Scientist: The target is the DUF1540 domain-containing protein from Thiohalomonas denitrificans: MEKCIETSDVARCSVPECVYNRSARCYAGAITVGSGDLPECDTFHTANDRVPPRPHTAGVGACKSNECRYNDDYECTAERVYIGWVDDFHFIGCLTYAQTAR

The starting minibinder is: SVREVLERLRGWDRETRVAVFAFLARRRLEVAREVFEALAGDPALADEVADEMARAHARGGPEERREGWAELERVLGLSRAEIVARYPQLQ

Colleague: Every structure and binding outcome discussed here is a computational prediction, not a measurement.

Scientist: What happens when the binder takes p.Glu37Asp in helix 3 and p.Asp47Glu in helix 4?

Colleague: The pair is predicted to impair binding. Shortening residue 37 costs its salt bridge to target Arg69. The longer Glu47 still pairs with target Arg12 and Arg80 but loses the hydrogen bond to Tyr82. Either loss could matter, so we keep the parent sequence.

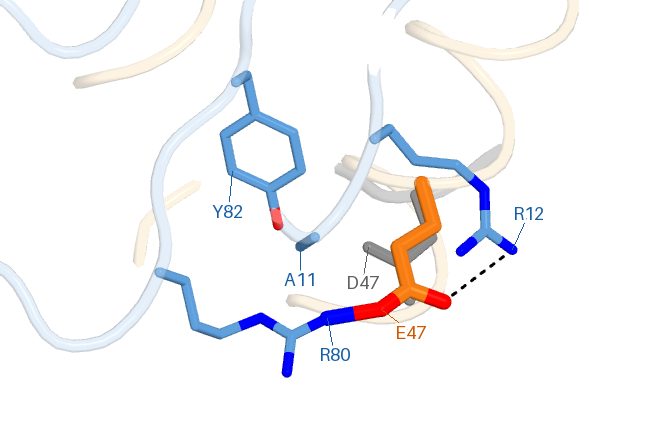
The p.Asp47Glu swap near target Arg12, Arg80 and Tyr82, with the old side chain gray, the new one orange and target residues blue. Here and below, any dashes link polar atoms that lie close in one sampled model; the text counts only contacts that most of the models share.

Scientist: And p.Leu29Ile, in helix 3?

Colleague: This design is expected to be a weaker binder. Like leucine, isoleucine touches target Pro39 and Phe91, and it adds Val86. Elsewhere, binder Glu64 comes near target Asp88, and repulsion between those acids may contribute.

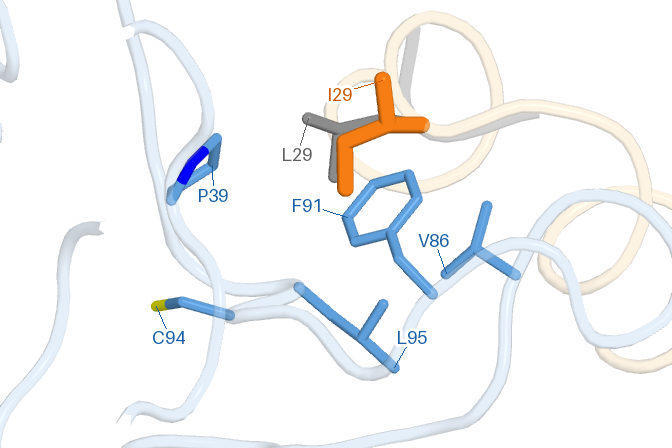
The p.Leu29Ile swap with target Pro39, Val86 and Phe91.

Scientist: How about p.Ala25Ser in helix 2 with p.Ala40Arg in helix 3?

Colleague: Together they are predicted to improve binding, and this becomes the parent sequence. The contacts don't explain why. Residue 25 only grazes target Val86 either way, while Arg40 brings a positive charge near target Arg69, where alanine had no lasting contact. Neither swap can be credited alone.

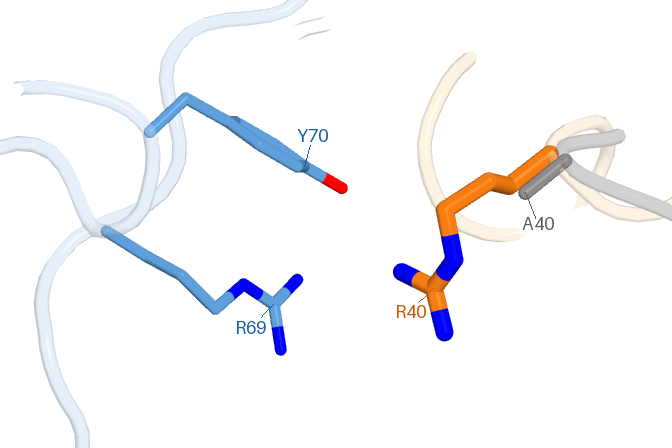
The p.Ala40Arg swap beside target Arg69 and Tyr70.

Scientist: What does p.Phe36Leu do in helix 3?

Colleague: It is predicted to impair binding sharply. Leucine still meets target Tyr82 and Leu95, and binder Arg33 picks up target Ala98. The smaller side chain probably fills this hydrophobic patch less well than a flat aromatic ring.

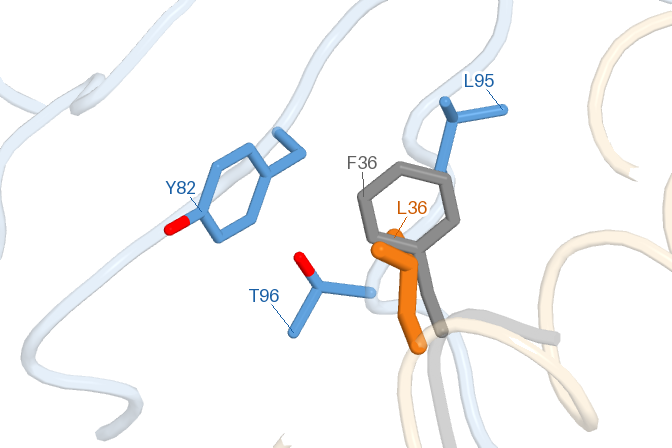
The p.Phe36Leu swap with target Tyr82, Leu95 and Thr96.

Scientist: Suppose we combine p.Phe36Gln with p.Ala54Lys in helix 4.

Colleague: That is expected to be a much weaker binder, and no reliable arrangement of the complex emerges. In the parent sequence, Phe36 lies against target Tyr82 and Leu95, and Ala54 against Ser14. A polar amide may suit the first site poorly, or lysine may crowd the second.

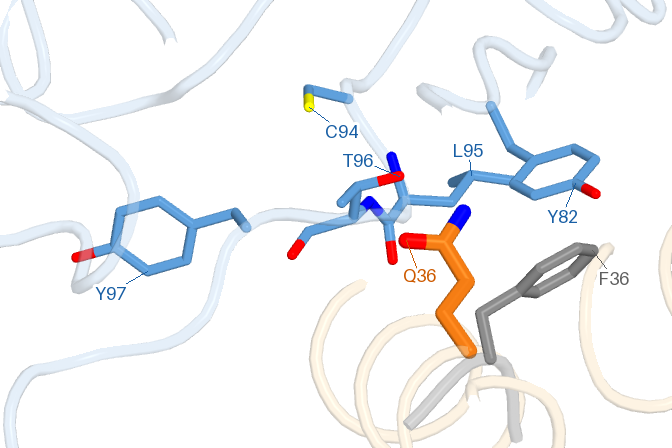
The p.Phe36Gln swap, overlaid on the parent's pose, near target Tyr82 and Leu95.

Scientist: What about p.Asp47Arg?

Colleague: Binding is predicted to be severely impaired, with the binder's placement left uncertain. Asp47 forms salt bridges with target Arg12 and Arg80 and hydrogen-bonds to Tyr82. A bulky positive side chain would presumably be repelled by those arginines.

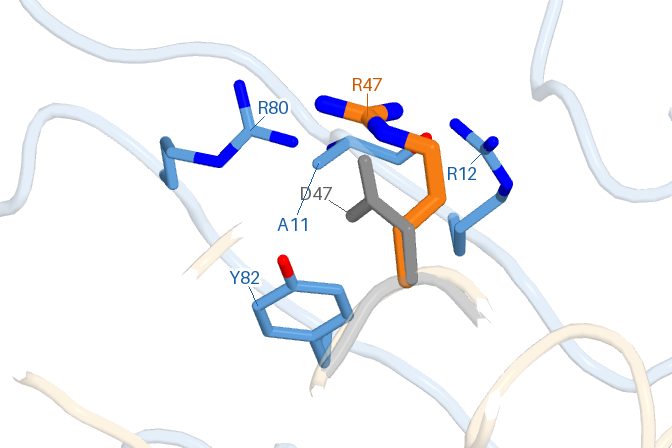
The p.Asp47Arg swap, overlaid on the parent's pose, near target Arg12, Arg80 and Tyr82.

Scientist: And p.Ala46Val, next door in helix 4?

Colleague: Expect a far weaker binder. Both side chains contact Tyr82, on a target strand, so no partner is lost. My inference is that the space against that ring fits a methyl group and little more.

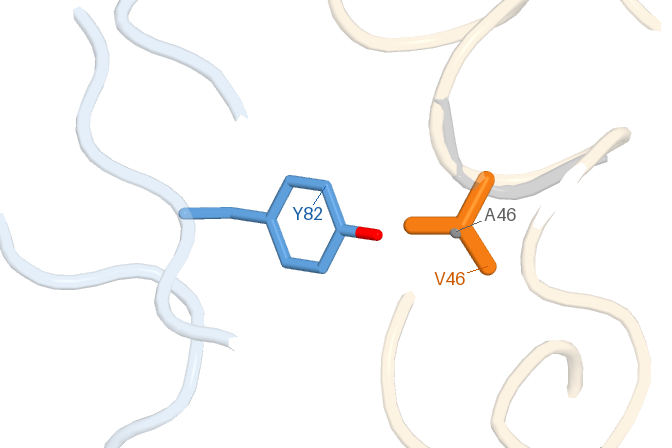
The p.Ala46Val swap beside target Tyr82.

Scientist: How does p.Ser25Ala with p.Arg40Glu fare?

Colleague: The combination is predicted to impair binding. Residue 25 still just brushes target Val86. Glu40 replaces a like-charge pairing with a salt bridge to target Arg69 and hydrogen-bonds to Tyr70, while binder Arg26 gains contact with target Phe89. However, binder Glu37 loses its own bridge to Arg69, so the acids may be competing. The reversal at 25 could also contribute.

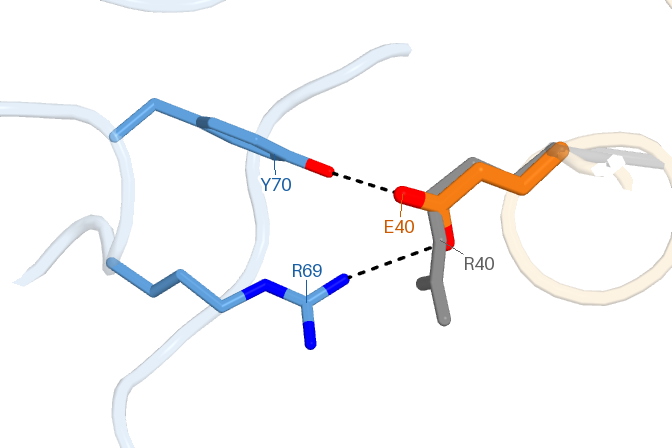
The p.Arg40Glu swap with target Arg69 and Tyr70.

Scientist: What follows from p.Ala46Trp?

Colleague: It is expected to be a much weaker binder, without a dependable model of the complex. Replacing the alanine against target Tyr82 with a large indole probably overfills the space, consistent with the valine result.

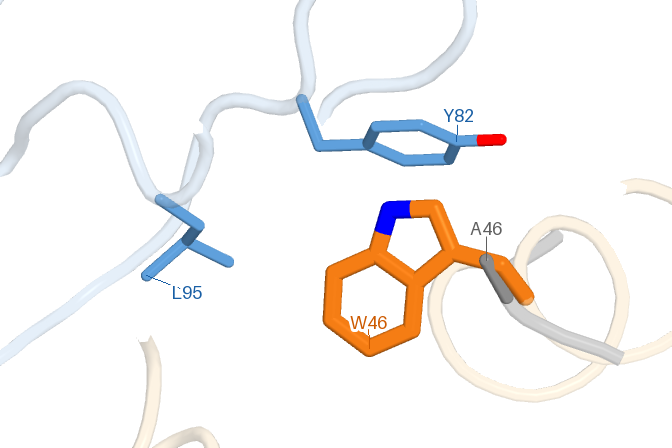
The p.Ala46Trp swap near target Tyr82 and Leu95.

Scientist: What does p.Leu29Ile do in the current parent sequence?

Colleague: Here it is predicted to improve binding, and it is carried forward. Leucine touches target Val86 and Phe91, whereas isoleucine keeps only Val86, but binder Arg33 gains a hydrogen bond to the backbone of target Cys94. That may be the benefit. The same swap fared worse before Ser25 and Arg40 arrived, so its effect appears to depend on context.

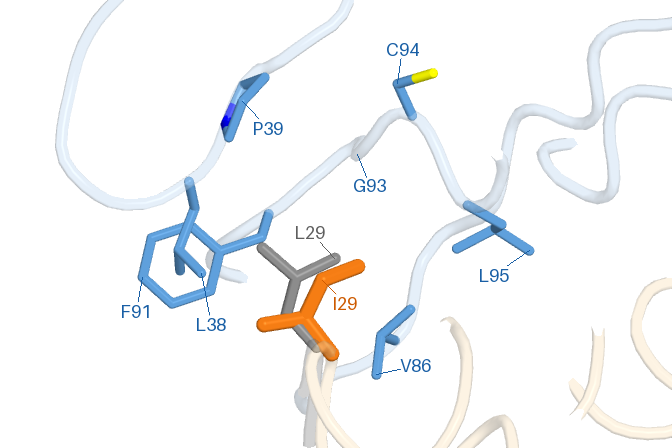
The p.Leu29Ile swap with target Val86, Phe91 and Cys94.

Scientist: And p.Ser25Asn together with p.Ala46Met?

Colleague: They are predicted to impair binding heavily. Asn25 lightly touches target Trp85 and Leu95 as well as Val86, and Met46 stays against Tyr82. Binder His57 gains target Phe89, but Arg33 lets go of Cys94 and Leu95. Crowding at 46 would fit the earlier results, though asparagine may share the blame.

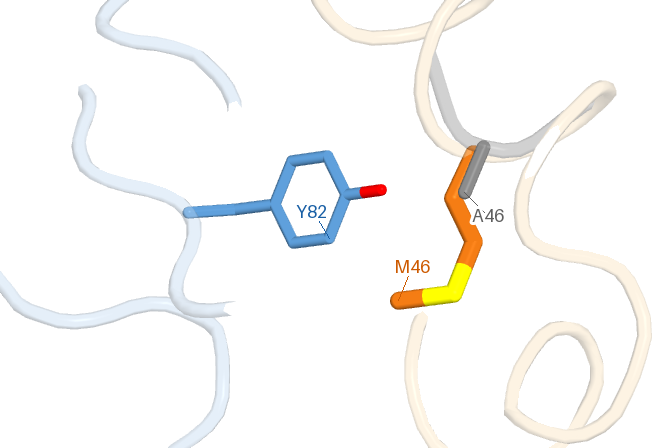
The p.Ala46Met swap beside target Tyr82.

Scientist: What is the effect of p.Asp51Glu, in helix 4?

Colleague: Predicted binding is essentially unchanged. Either acid rests against target Arg12 and forms a salt bridge with it, suggesting some freedom in length here. The parent sequence keeps Asp51.

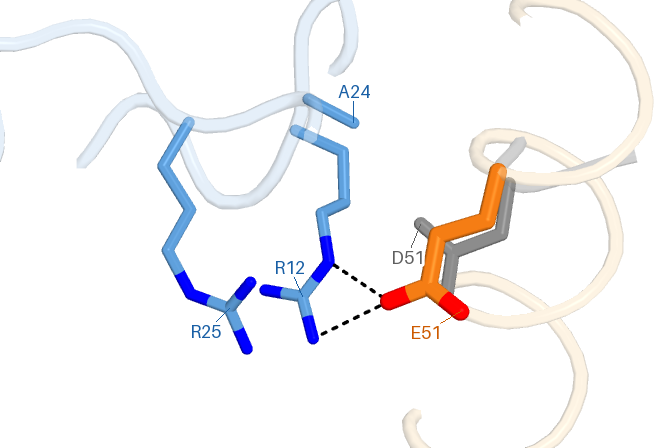
The p.Asp51Glu swap with target Arg12, Ala24 and Arg25.

Scientist: How about p.Arg28Val, in the loop before helix 3, with p.Asp47Glu?

Colleague: This design is expected to be a far weaker binder. Val28 gives up arginine's faint contact with target Val86, and Glu47 again keeps its salt bridges without the Tyr82 hydrogen bond. The binder shifts, separating its Arg33 from target Cys94 and Leu95, and its Ala50 from Tyr82. Glu47 looks suspect, but it never appears as a lone swap.

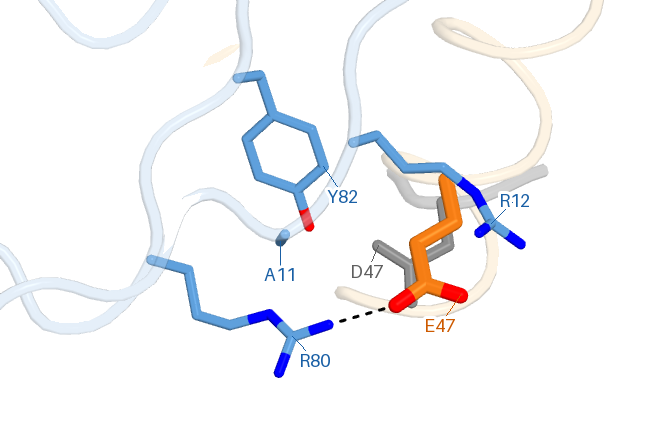
The p.Asp47Glu swap near target Arg12, Arg80 and Tyr82.

Scientist: What comes of p.Ile29Gln?

Colleague: A large impairment of binding is predicted. Glutamine leaves target Val86 and lies against Pro39 and Phe91 instead. These neighbors are all nonpolar, so its amide probably sheds water without finding a hydrogen-bond partner.

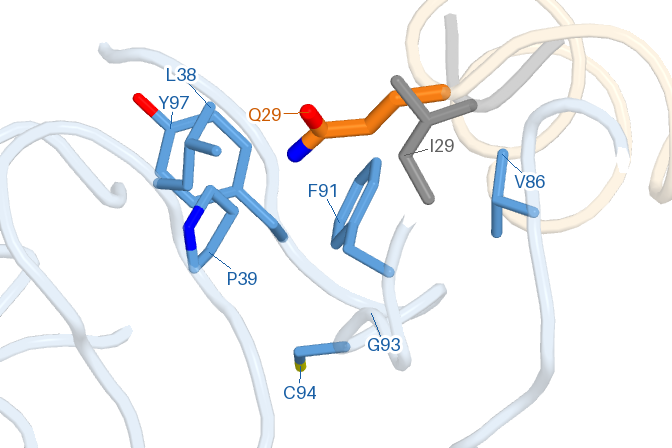
The p.Ile29Gln swap with target Pro39, Val86 and Phe91.

Scientist: And p.Ala32Val, in helix 3?

Colleague: It is expected to be a weaker binder. Alanine only skims target Val86 and Leu95, while valine presses against Leu95. Binder Arg33 loses both its Leu95 contact and its Cys94 hydrogen bond, so the added bulk may displace useful interactions.

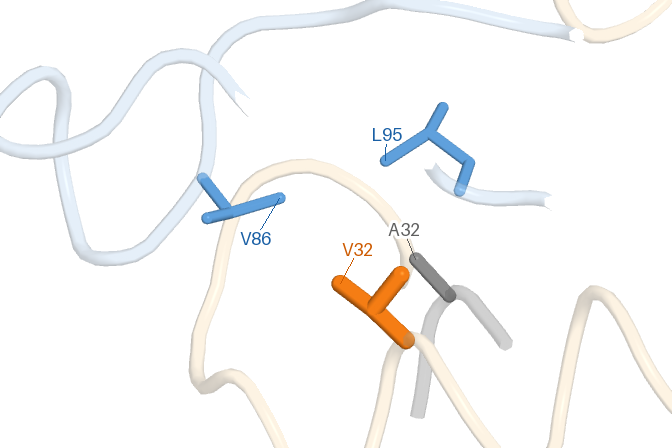
The p.Ala32Val swap beside target Val86 and Leu95.

Scientist: What about the neighboring p.Arg33Gln?

Colleague: It is predicted to leave binding about the same, so Arg33 stays. Glutamine preserves the hydrogen bond to the target's Cys94 backbone and the contacts with Leu95 and Tyr97, suggesting that the charge is dispensable. Binder Arg27 gains a backbone hydrogen bond to target Asp87, and His57 gains one to Trp85 plus contact with Phe89, without clear benefit.

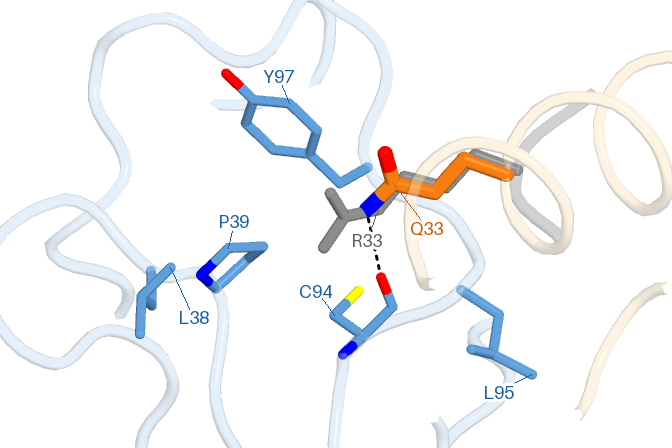
The p.Arg33Gln swap with target Cys94, Leu95 and Tyr97.

Scientist: Which design is best overall?

Colleague: The one carrying p.Ala25Ser, p.Leu29Ile and p.Ala40Arg. It has a confidently modelled interface and is expected to be a much stronger binder than the starting design. Its sequence is: SVREVLERLRGWDRETRVAVFAFLSRRRIEVAREVFEALRGDPALADEVADEMARAHARGGPEERREGWAELERVLGLSRAEIVARYPQLQ

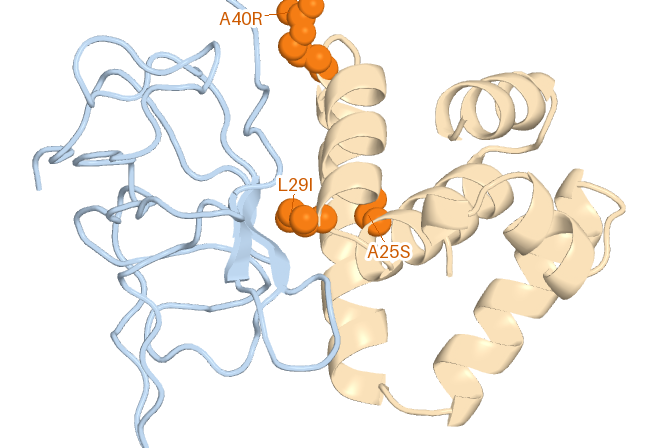
The final complex, with the target pale blue, the binder pale orange and side chains that differ from the start as orange spheres.

Scientist: So what does this target want from a binder?

Colleague: The predictions favor an interface built mainly on helices 3 and 4. Its hydrophobic part needs aromatic Phe36 against target Tyr82 and Leu95, and a nonpolar residue at 29 near Val86, preferably isoleucine alongside Ser25 and Arg40. Small alanines suit 32 and especially 46. Position 33 can use arginine or glutamine to donate a hydrogen bond to the Cys94 backbone.

For the target's arginines, the predictions favor Asp47 at Arg12 and Arg80, either acid at 51 for Arg12, and Glu37 reaching Arg69. Binder Pro43, Ala50, Met53, Ala54, His57 and Arg65 also make contacts, though their individual importance is untested. Avoid positive charge at 47, extra bulk at 32 or 46, a polar residue at 29 and loss of the ring at 36, and check whether a new salt bridge merely displaces an existing one.